# Designing a nanobody against a bacterial lytic transglycosylase

This site on the catalytic domain of a bacterial lytic transglycosylase mixes aromatic and aliphatic surface with charged side chains and exposed backbone. A binder has to cover the greasy patches while compensating any polar groups that it shields from water.

Every structure here is a model, and each effect on binding comes from a computed assessment of the interface rather than an experiment.

Target sequence: MDQRFSQSNRRCRRVMLASVLVTLLSGVGAGGRDEPILAWGKKVSPEFKARIVEIARDLKADPDHLMAAIAFETAETFRPDIKNAAGSGATGLIQFMPATARSLGTTTEALAAMSAVEQLTYVHKYLAPYRGKLNEVEDLYMSILWPRAVGKEPEYVLFTQGTRAYDQNKGLDSNRDGKITKREAGSKVRAKLEKGRTPAWRG

Starting nanobody (VHH): QWQLVESGGGLVQAGGSLRLSCTASGFTVSDFTVGWYRQTAGNEREWVAFIHELFPPVYADSVKGRFTISRDNAKNTVYLQMNSLKPEDTAVYYCAAEPQRLRMTSWGQGTPVTVSS

Structure prediction before any mutation:
Amino acid sequence: MDQRFSQSNRRCRRVMLASVLVTLLSGVGAGGRDEPILAWGKKVSPEFKARIVEIARDLKADPDHLMAAIAFETAETFRPDIKNAAGSGATGLIQFMPATARSLGTTTEALAAMSAVEQLTYVHKYLAPYRGKLNEVEDLYMSILWPRAVGKEPEYVLFTQGTRAYDQNKGLDSNRDGKITKREAGSKVRAKLEKGRTPAWRG
Amino acid sequence: QWQLVESGGGLVQAGGSLRLSCTASGFTVSDFTVGWYRQTAGNEREWVAFIHELFPPVYADSVKGRFTISRDNAKNTVYLQMNSLKPEDTAVYYCAAEPQRLRMTSWGQGTPVTVSS
Repeated sequence: MDQRFSQSNRRCRRVMLASVLVTLLSGVGAGGRDEPILAWGKKVSPEFKARIVEIARDLKADPDHLMAAIAFETAETFRPDIKNAAGSGATGLIQFMPATARSLGTTTEALAAMSAVEQLTYVHKYLAPYRGKLNEVEDLYMSILWPRAVGKEPEYVLFTQGTRAYDQNKGLDSNRDGKITKREAGSKVRAKLEKGRTPAWRG
Repeated sequence: QWQLVESGGGLVQAGGSLRLSCTASGFTVSDFTVGWYRQTAGNEREWVAFIHELFPPVYADSVKGRFTISRDNAKNTVYLQMNSLKPEDTAVYYCAAEPQRLRMTSWGQGTPVTVSS
């Protein structure tokens, strides 16, 4: 969805082009001219978007990539309190694991009690060591899934059949060749990026 | 197959020291958040200390200043140096490796520590 609206027409006069022509300028009017337009922007508040832009600028990353990763991790809900159904303790916008949360100076219980905007402080702390290294959405996702693969080529093998790491991530082996590559593991987050950039979700 | 093997537990007098070791096989400890929990009979496991590749080590308030966690990547081993031990430190100590994302935490078998007064 483009931020600029159709300007039909000169004549405007008046006619209130307030006439029935519904130029669906969704989400733009109240946010003003400084409100960023992001993938998945229709799912979050203007304040959340502003914080995402600030964080992405510091990380030298694309803010749409961060939105896509959060969309994937939260099943597109962007809830700060979403928990993994398998009982792992993973919580929130990037599914923080309990020991990782403690390593960041918080807990998964505290993270779940935050607003989504407040939790972005910890998303930022987690990603800060990767400043300048998150060039593709797959790299941003690898920092969450398997940091060793940040900066590697798409065919880099993360997990191979016959290991516990493969078995625990088997659903990512999309071509079923017994290897999970960076491309395969990142493909679902890239799909979220593409979906989030459509007019239905972009805002 | 991923395994974690703890060692170094035992009986020690209050004020004494022990060093626990946790050696991993089948995976590389620096790829995970690795650390220690402890458990007394009838209670939930409580965290003690964690070491992450990219963040400073963290400690439960009850052990800060007395315990030090460290990692030796060449030996694929994590250590817990426990100094100034107190009877309240008596527990079974478990090593755990937490992957990022939706994988289950891997646990060692536990190593008992008894601190006598």

Residues are numbered sequentially along each chain, not by an antibody scheme. At the start, the binder's CDR1 reaches target W146 and R148, and its CDR2 lies along the target helix carrying A99, R102 and S103. CDR3 contacts the beginning of that helix and extends to target E73, L145 and R164.

## T28W and S106W

With T28W in CDR1 and S106W in CDR3, predicted affinity is far lower than at the start. Binder W28 packs against target R148, which threonine only grazes, while binder W106 trades serine's hydrogen bond to target R164 for packing. Tryptophan often pairs well with arginine, but here the lost bond or the added bulk may outweigh that. The two effects cannot be separated, and the starting design remains the current lead.

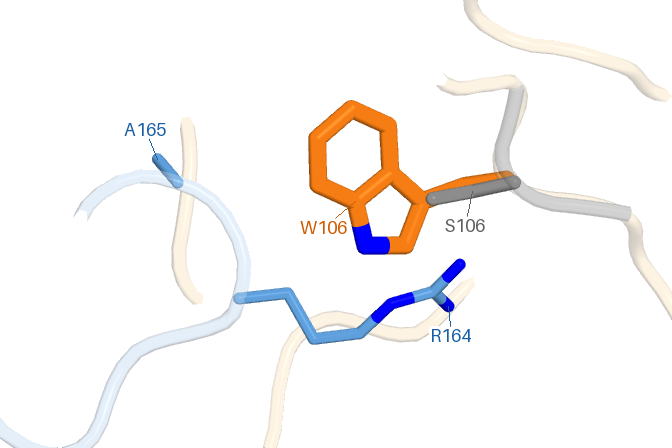
S106W is shown beside target R164 and A165, with the old side chain in gray, the new one in orange and target residues in blue. Throughout, dashed lines are the polar contacts of just the one model drawn; the text goes by what most predictions agree on, which may be fewer bonds.

## R103L

The CDR3 edit R103L gives a better predicted binder. The arginine only skims target S88, M97 and Q168, whereas leucine settles against target A165 and Q168. Removing a bulky charge that has no salt-bridge partner may matter as much as the new packing. This design becomes the current lead.

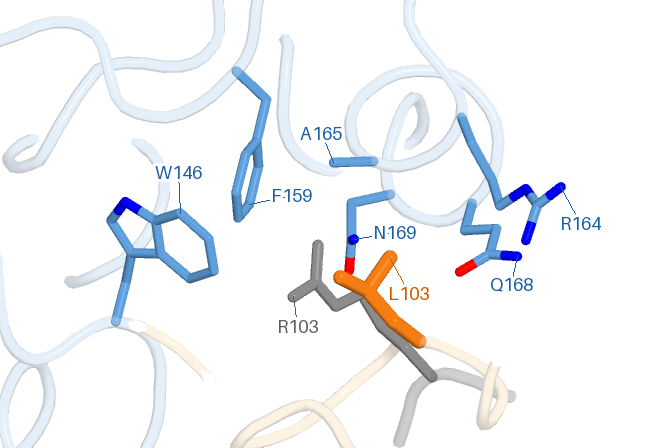
R103L is shown among target W146, F159, R164, A165, Q168 and N169.

## D31I

D31I, in CDR1, brings a large predicted loss. The aspartate lies against target W146 and forms a salt bridge with target R148. Isoleucine still touches R148 but gives up both the charge pairing and the W146 contact, suggesting that hydrophobic surface is a poor substitute for the carboxylate. Several contacts elsewhere also shift, and the edit is dropped.

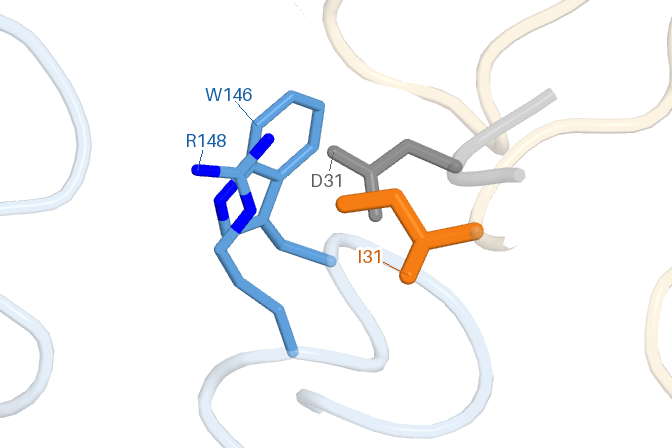
D31I is shown next to target W146 and R148.

## E98G

A design carrying E98G in CDR3 underperforms the current lead in silico by a wide margin. The glutamate rests on target M97, P98 and A99, and hydrogen-bonds to the backbone of target A99 and T100 and to the T100 side chain. A carboxylate suits the start of a helix, where backbone NH groups lack partners. The glycine design cannot be placed reliably on the target, so the loss of this anchor is only a likely explanation. Binder E98 stays.

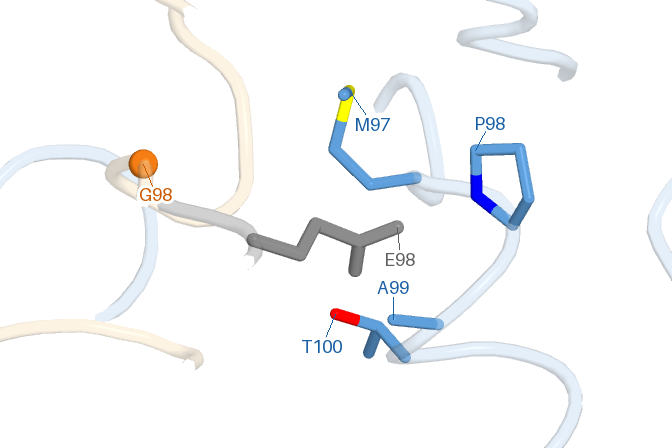
E98G is shown with target M97, P98, A99 and T100.

## L102E and L103N

Together, the CDR3 edits L102E and L103N leave predicted affinity about the same. Binder L102 packs against target L145 and N169, while its glutamate replacement hydrogen-bonds to N169. Binder N103 gives up leucine's contacts with target A165 and Q168 and merely brushes target A86 and S88. The new bond may offset the lost packing, or that packing may contribute little. Neither edit is kept.

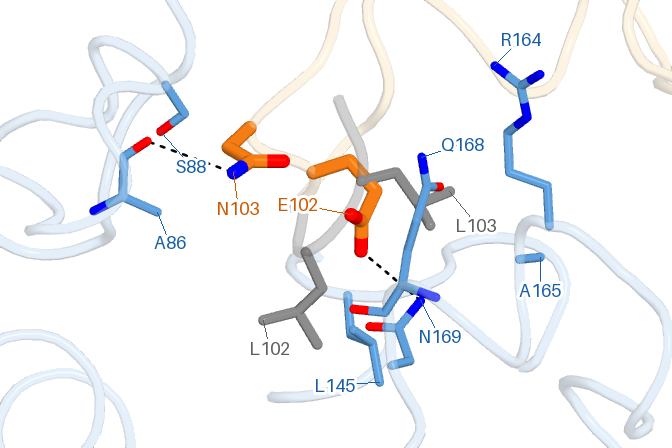
L102E and L103N are shown with target residues including A86, S88, L145, A165, Q168 and N169.

## R101G and L103K

The modelled interface improves when R101G and L103K enter CDR3 together. Binder R101 forms a salt bridge with target E73 and packs against target Q95, I144 and L145. Glycine loses those side-chain contacts but makes a backbone-to-backbone hydrogen bond with I144. Binder K103 takes over the E73 salt bridge, leaving target A165 and Q168 to lie along A90, Q95 and M97.

Nearby, binder Q100 gains hydrogen bonds to the backbone of target I94 and Q95. Glycine plausibly lets the loop sit closer while lysine preserves the charge pairing, although neither edit can be credited alone. Both pass into the current lead.

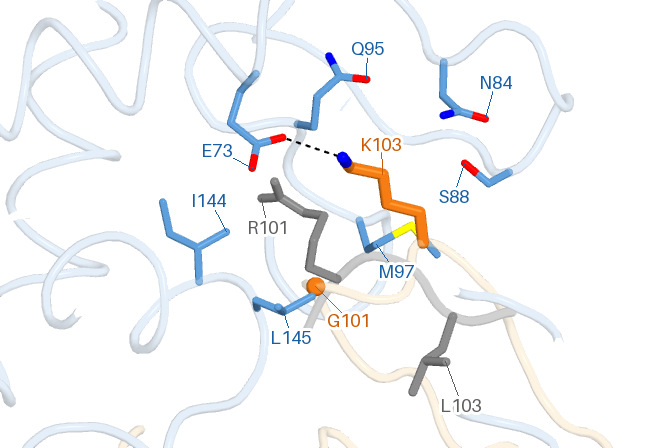
R101G and L103K are shown near target E73, Q95, M97, I144 and L145, with the old binder laid onto the new pose.

## P56Y and Q100M

P56Y in CDR2 with Q100M in CDR3 performs on a par with the current lead in silico. Proline and tyrosine alike make only glancing contact with target S103. Methionine keeps glutamine's packing against target F96, M97, T100 and Y126, but loses its hydrogen bonds to T100 and the backbone of I94, Q95 and M97. Hydrophobic burial may compensate, as may a regained bond between binder T33 and target T100. The edits are not carried forward.

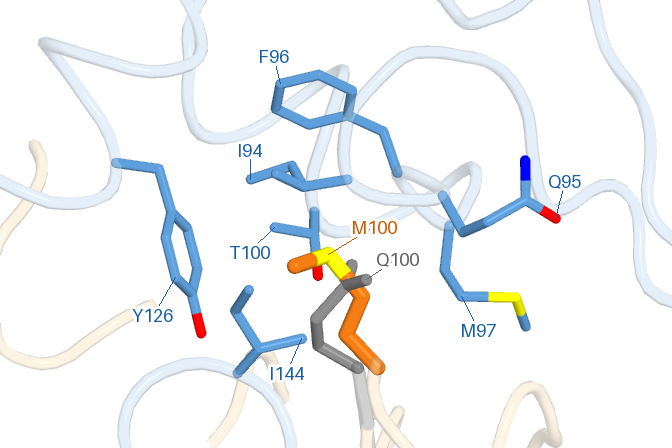
Q100M is shown among target I94, Q95, F96, M97, T100, Y126 and I144.

## F50S and G101T

Combining F50S in CDR2 with G101T in CDR3 makes a much poorer predicted binder. Binder F50 covers target A99 and R102, whereas serine hardly reaches A99. Binder T101 packs against target I144 and L145 and bonds to their backbone, yet binder E98 loses its bond to the target T100 backbone. The missing aromatic ring, a displaced loop or both could be responsible. The current lead stands.

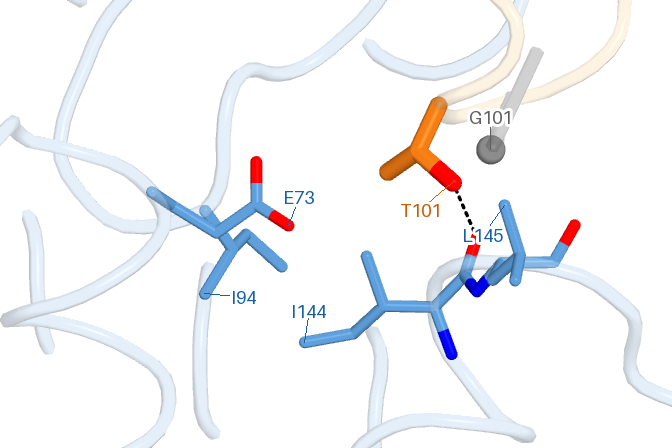
G101T is shown with target E73, I94, I144 and L145.

## M104F

On its own, M104F in CDR3 produces no clear predicted gain or loss. Phenylalanine lies against target R164 and Q168 just as methionine does, so this surface seems to accept either hydrophobic shape. Binder E98 loses contact with target P98 and the T100 backbone, at no evident net cost. The current lead keeps methionine.

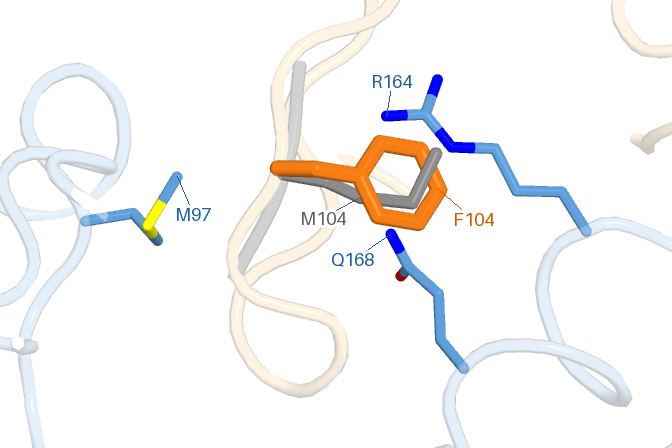
M104F is shown beside target M97, R164 and Q168.

## V58W

Predicted affinity holds roughly steady with V58W in CDR2. Valine contacts target R102 and S103, while tryptophan contacts only R102. Elsewhere, binder H52 gains a hydrogen bond to target T100, and binder L54 and F55 lose touch with target P129. These shifts may cancel out, and the edit is not adopted.

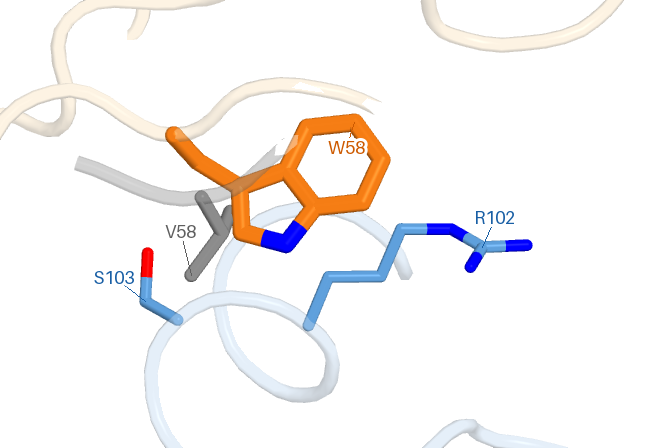
V58W is shown next to target R102 and S103.

## F50W and M104L

With F50W in CDR2 and M104L in CDR3, the modelled interface is about as good as before. Binder W50 retains the packing against target A99 and R102, consistent with one aromatic ring standing in for another. Binder L104 keeps contact with target Q168 but not R164. The current lead is unchanged.

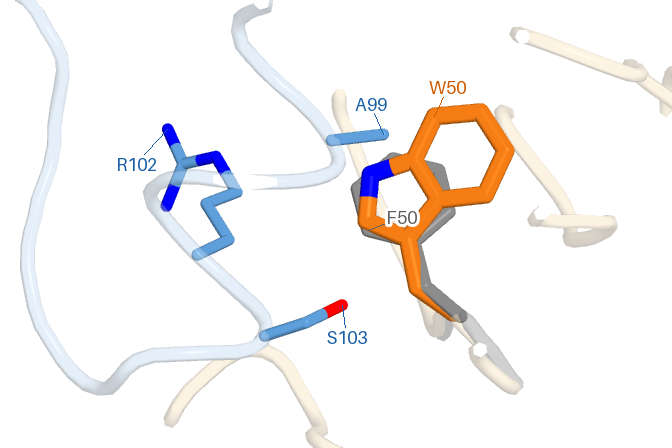
F50W is shown with target A99, R102 and S103.

## H52G and E98M

H52G in CDR2 plus E98M in CDR3 lowers predicted affinity. Binder H52 only grazes target S103, and glycine makes no consistent contact. Binder M98 preserves the packing against target M97, P98 and A99 but lacks glutamate's bonds to the backbone of A99 and T100. Read alongside E98G, this suggests that the carboxylate matters, though H52G may share in the loss. Both edits are discarded.

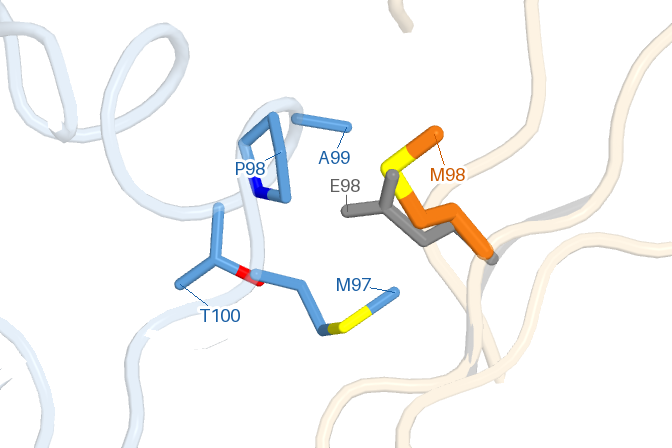
E98M is shown with target M97, P98, A99 and T100.

## V58M and G101I

After V58M in CDR2 and G101I in CDR3, the modelled interface deteriorates sharply. Binder M58 has only a loose hold on target R102 and S103, where valine packs. Binder I101 reaches target L145, W146, F159 and N169, but glycine's backbone bond to target I144 is gone, and binder Q100 loses its contacts with target F96 and M97. As with threonine, a branched side chain may unseat the loop despite adding contacts, although neither design isolates that edit. The current lead stays.

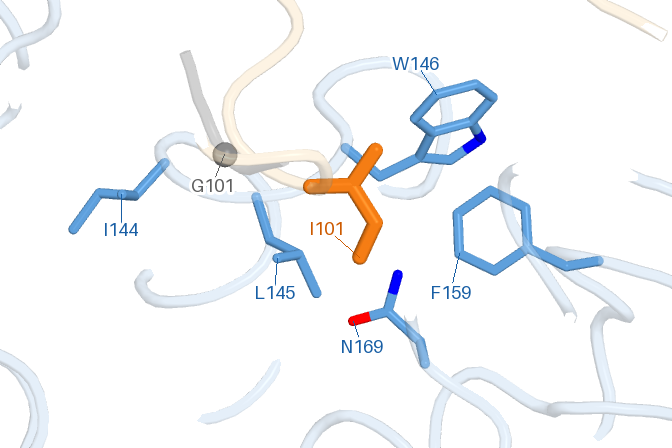
G101I is shown among target I144, L145, W146, F159 and N169.

## T33R and F50Y

Pairing T33R in CDR1 with F50Y in CDR2 causes a steep predicted loss. In the current lead, binder T33 and F50 both touch target A99, and F50 also meets target R102. The edited nanobody has no dependable modelled placement, so its contacts cannot explain the result. Crowding or charge repulsion near R102 is possible. Neither edit is retained.

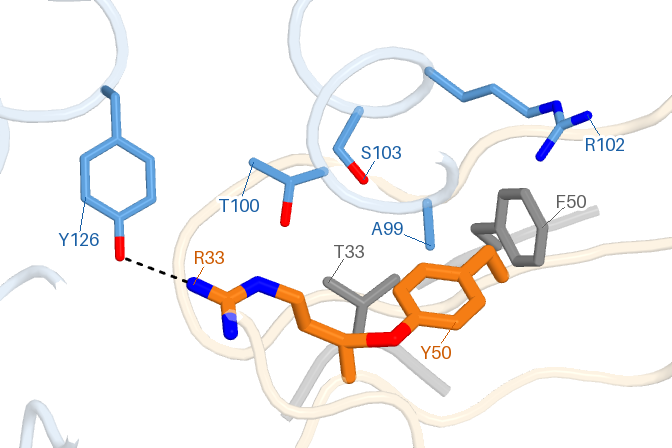
T33R and F50Y are shown with target A99, T100, R102, S103 and Y126.

## P99S and M104F

The design with P99S and M104F, both in CDR3, outperforms the current lead in silico. Serine, like proline, scarcely meets target M97, and binder F104 keeps methionine's contacts with target R164 and Q168. Binder D31 gains packing against target W146, while binder L102 exchanges W146 for target A165.

Because M104F alone makes little difference, the gain appears to need P99S, by itself or in combination. The direct contacts do not explain it, but replacing proline may let the loop backbone relax. Both edits are kept.

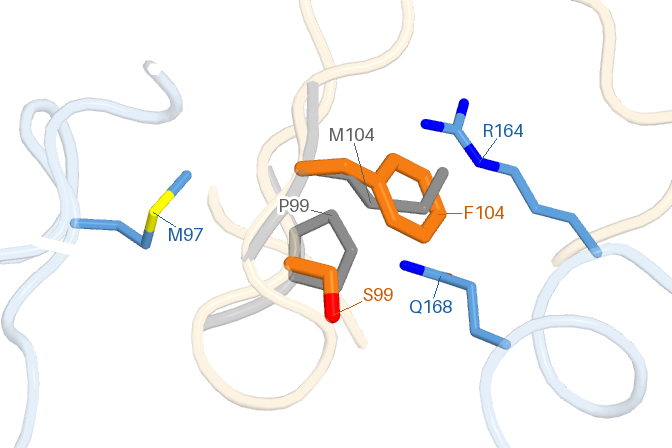
P99S and M104F are shown near target M97, R164 and Q168.

## The final design: P99S, R101G, R103K and M104F

The best design overall differs from the start only in CDR3. Its predicted affinity is far higher, and its interface is modelled with confidence.

Final sequence: QWQLVESGGGLVQAGGSLRLSCTASGFTVSDFTVGWYRQTAGNEREWVAFIHELFPPVYADSVKGRFTISRDNAKNTVYLQMNSLKPEDTAVYYCAAESQGLKFTSWGQGTPVTVSS

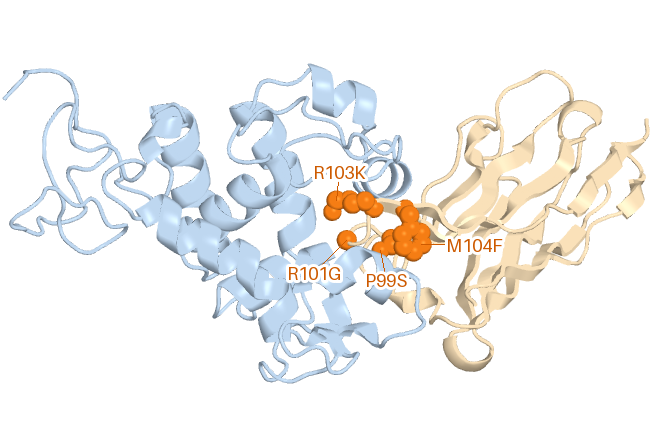
The whole final complex is shown with the target in pale blue, the binder in pale orange and the side chains that differ from the start as orange spheres.

## What this target wants from a binder

The predictions favor well-placed charges: binder D31 opposite target R148, binder E98 against the backbone of target A99 and T100, and binder K103 paired with target E73. That lysine accompanies glycine at binder position 101, whose backbone bonds to target I144. Binder Q100 fills a space beside target F96 and Y126 where methionine also appears acceptable.

Around these anchors, the models favor an aromatic residue at binder position 50 over target A99 and R102, and binder S99 together with F104. Binder F32, W47, L54 and F55 supply further packing but are untested, while positions 56, 58, 102 and 104 tolerate some variation.

The predictions argue against removing either acidic anchor. With less certainty, because the edits come in pairs, they also disfavor branched side chains at binder position 101, serine at 50, arginine at 33 with tyrosine at 50, and tryptophans at both 28 and 106.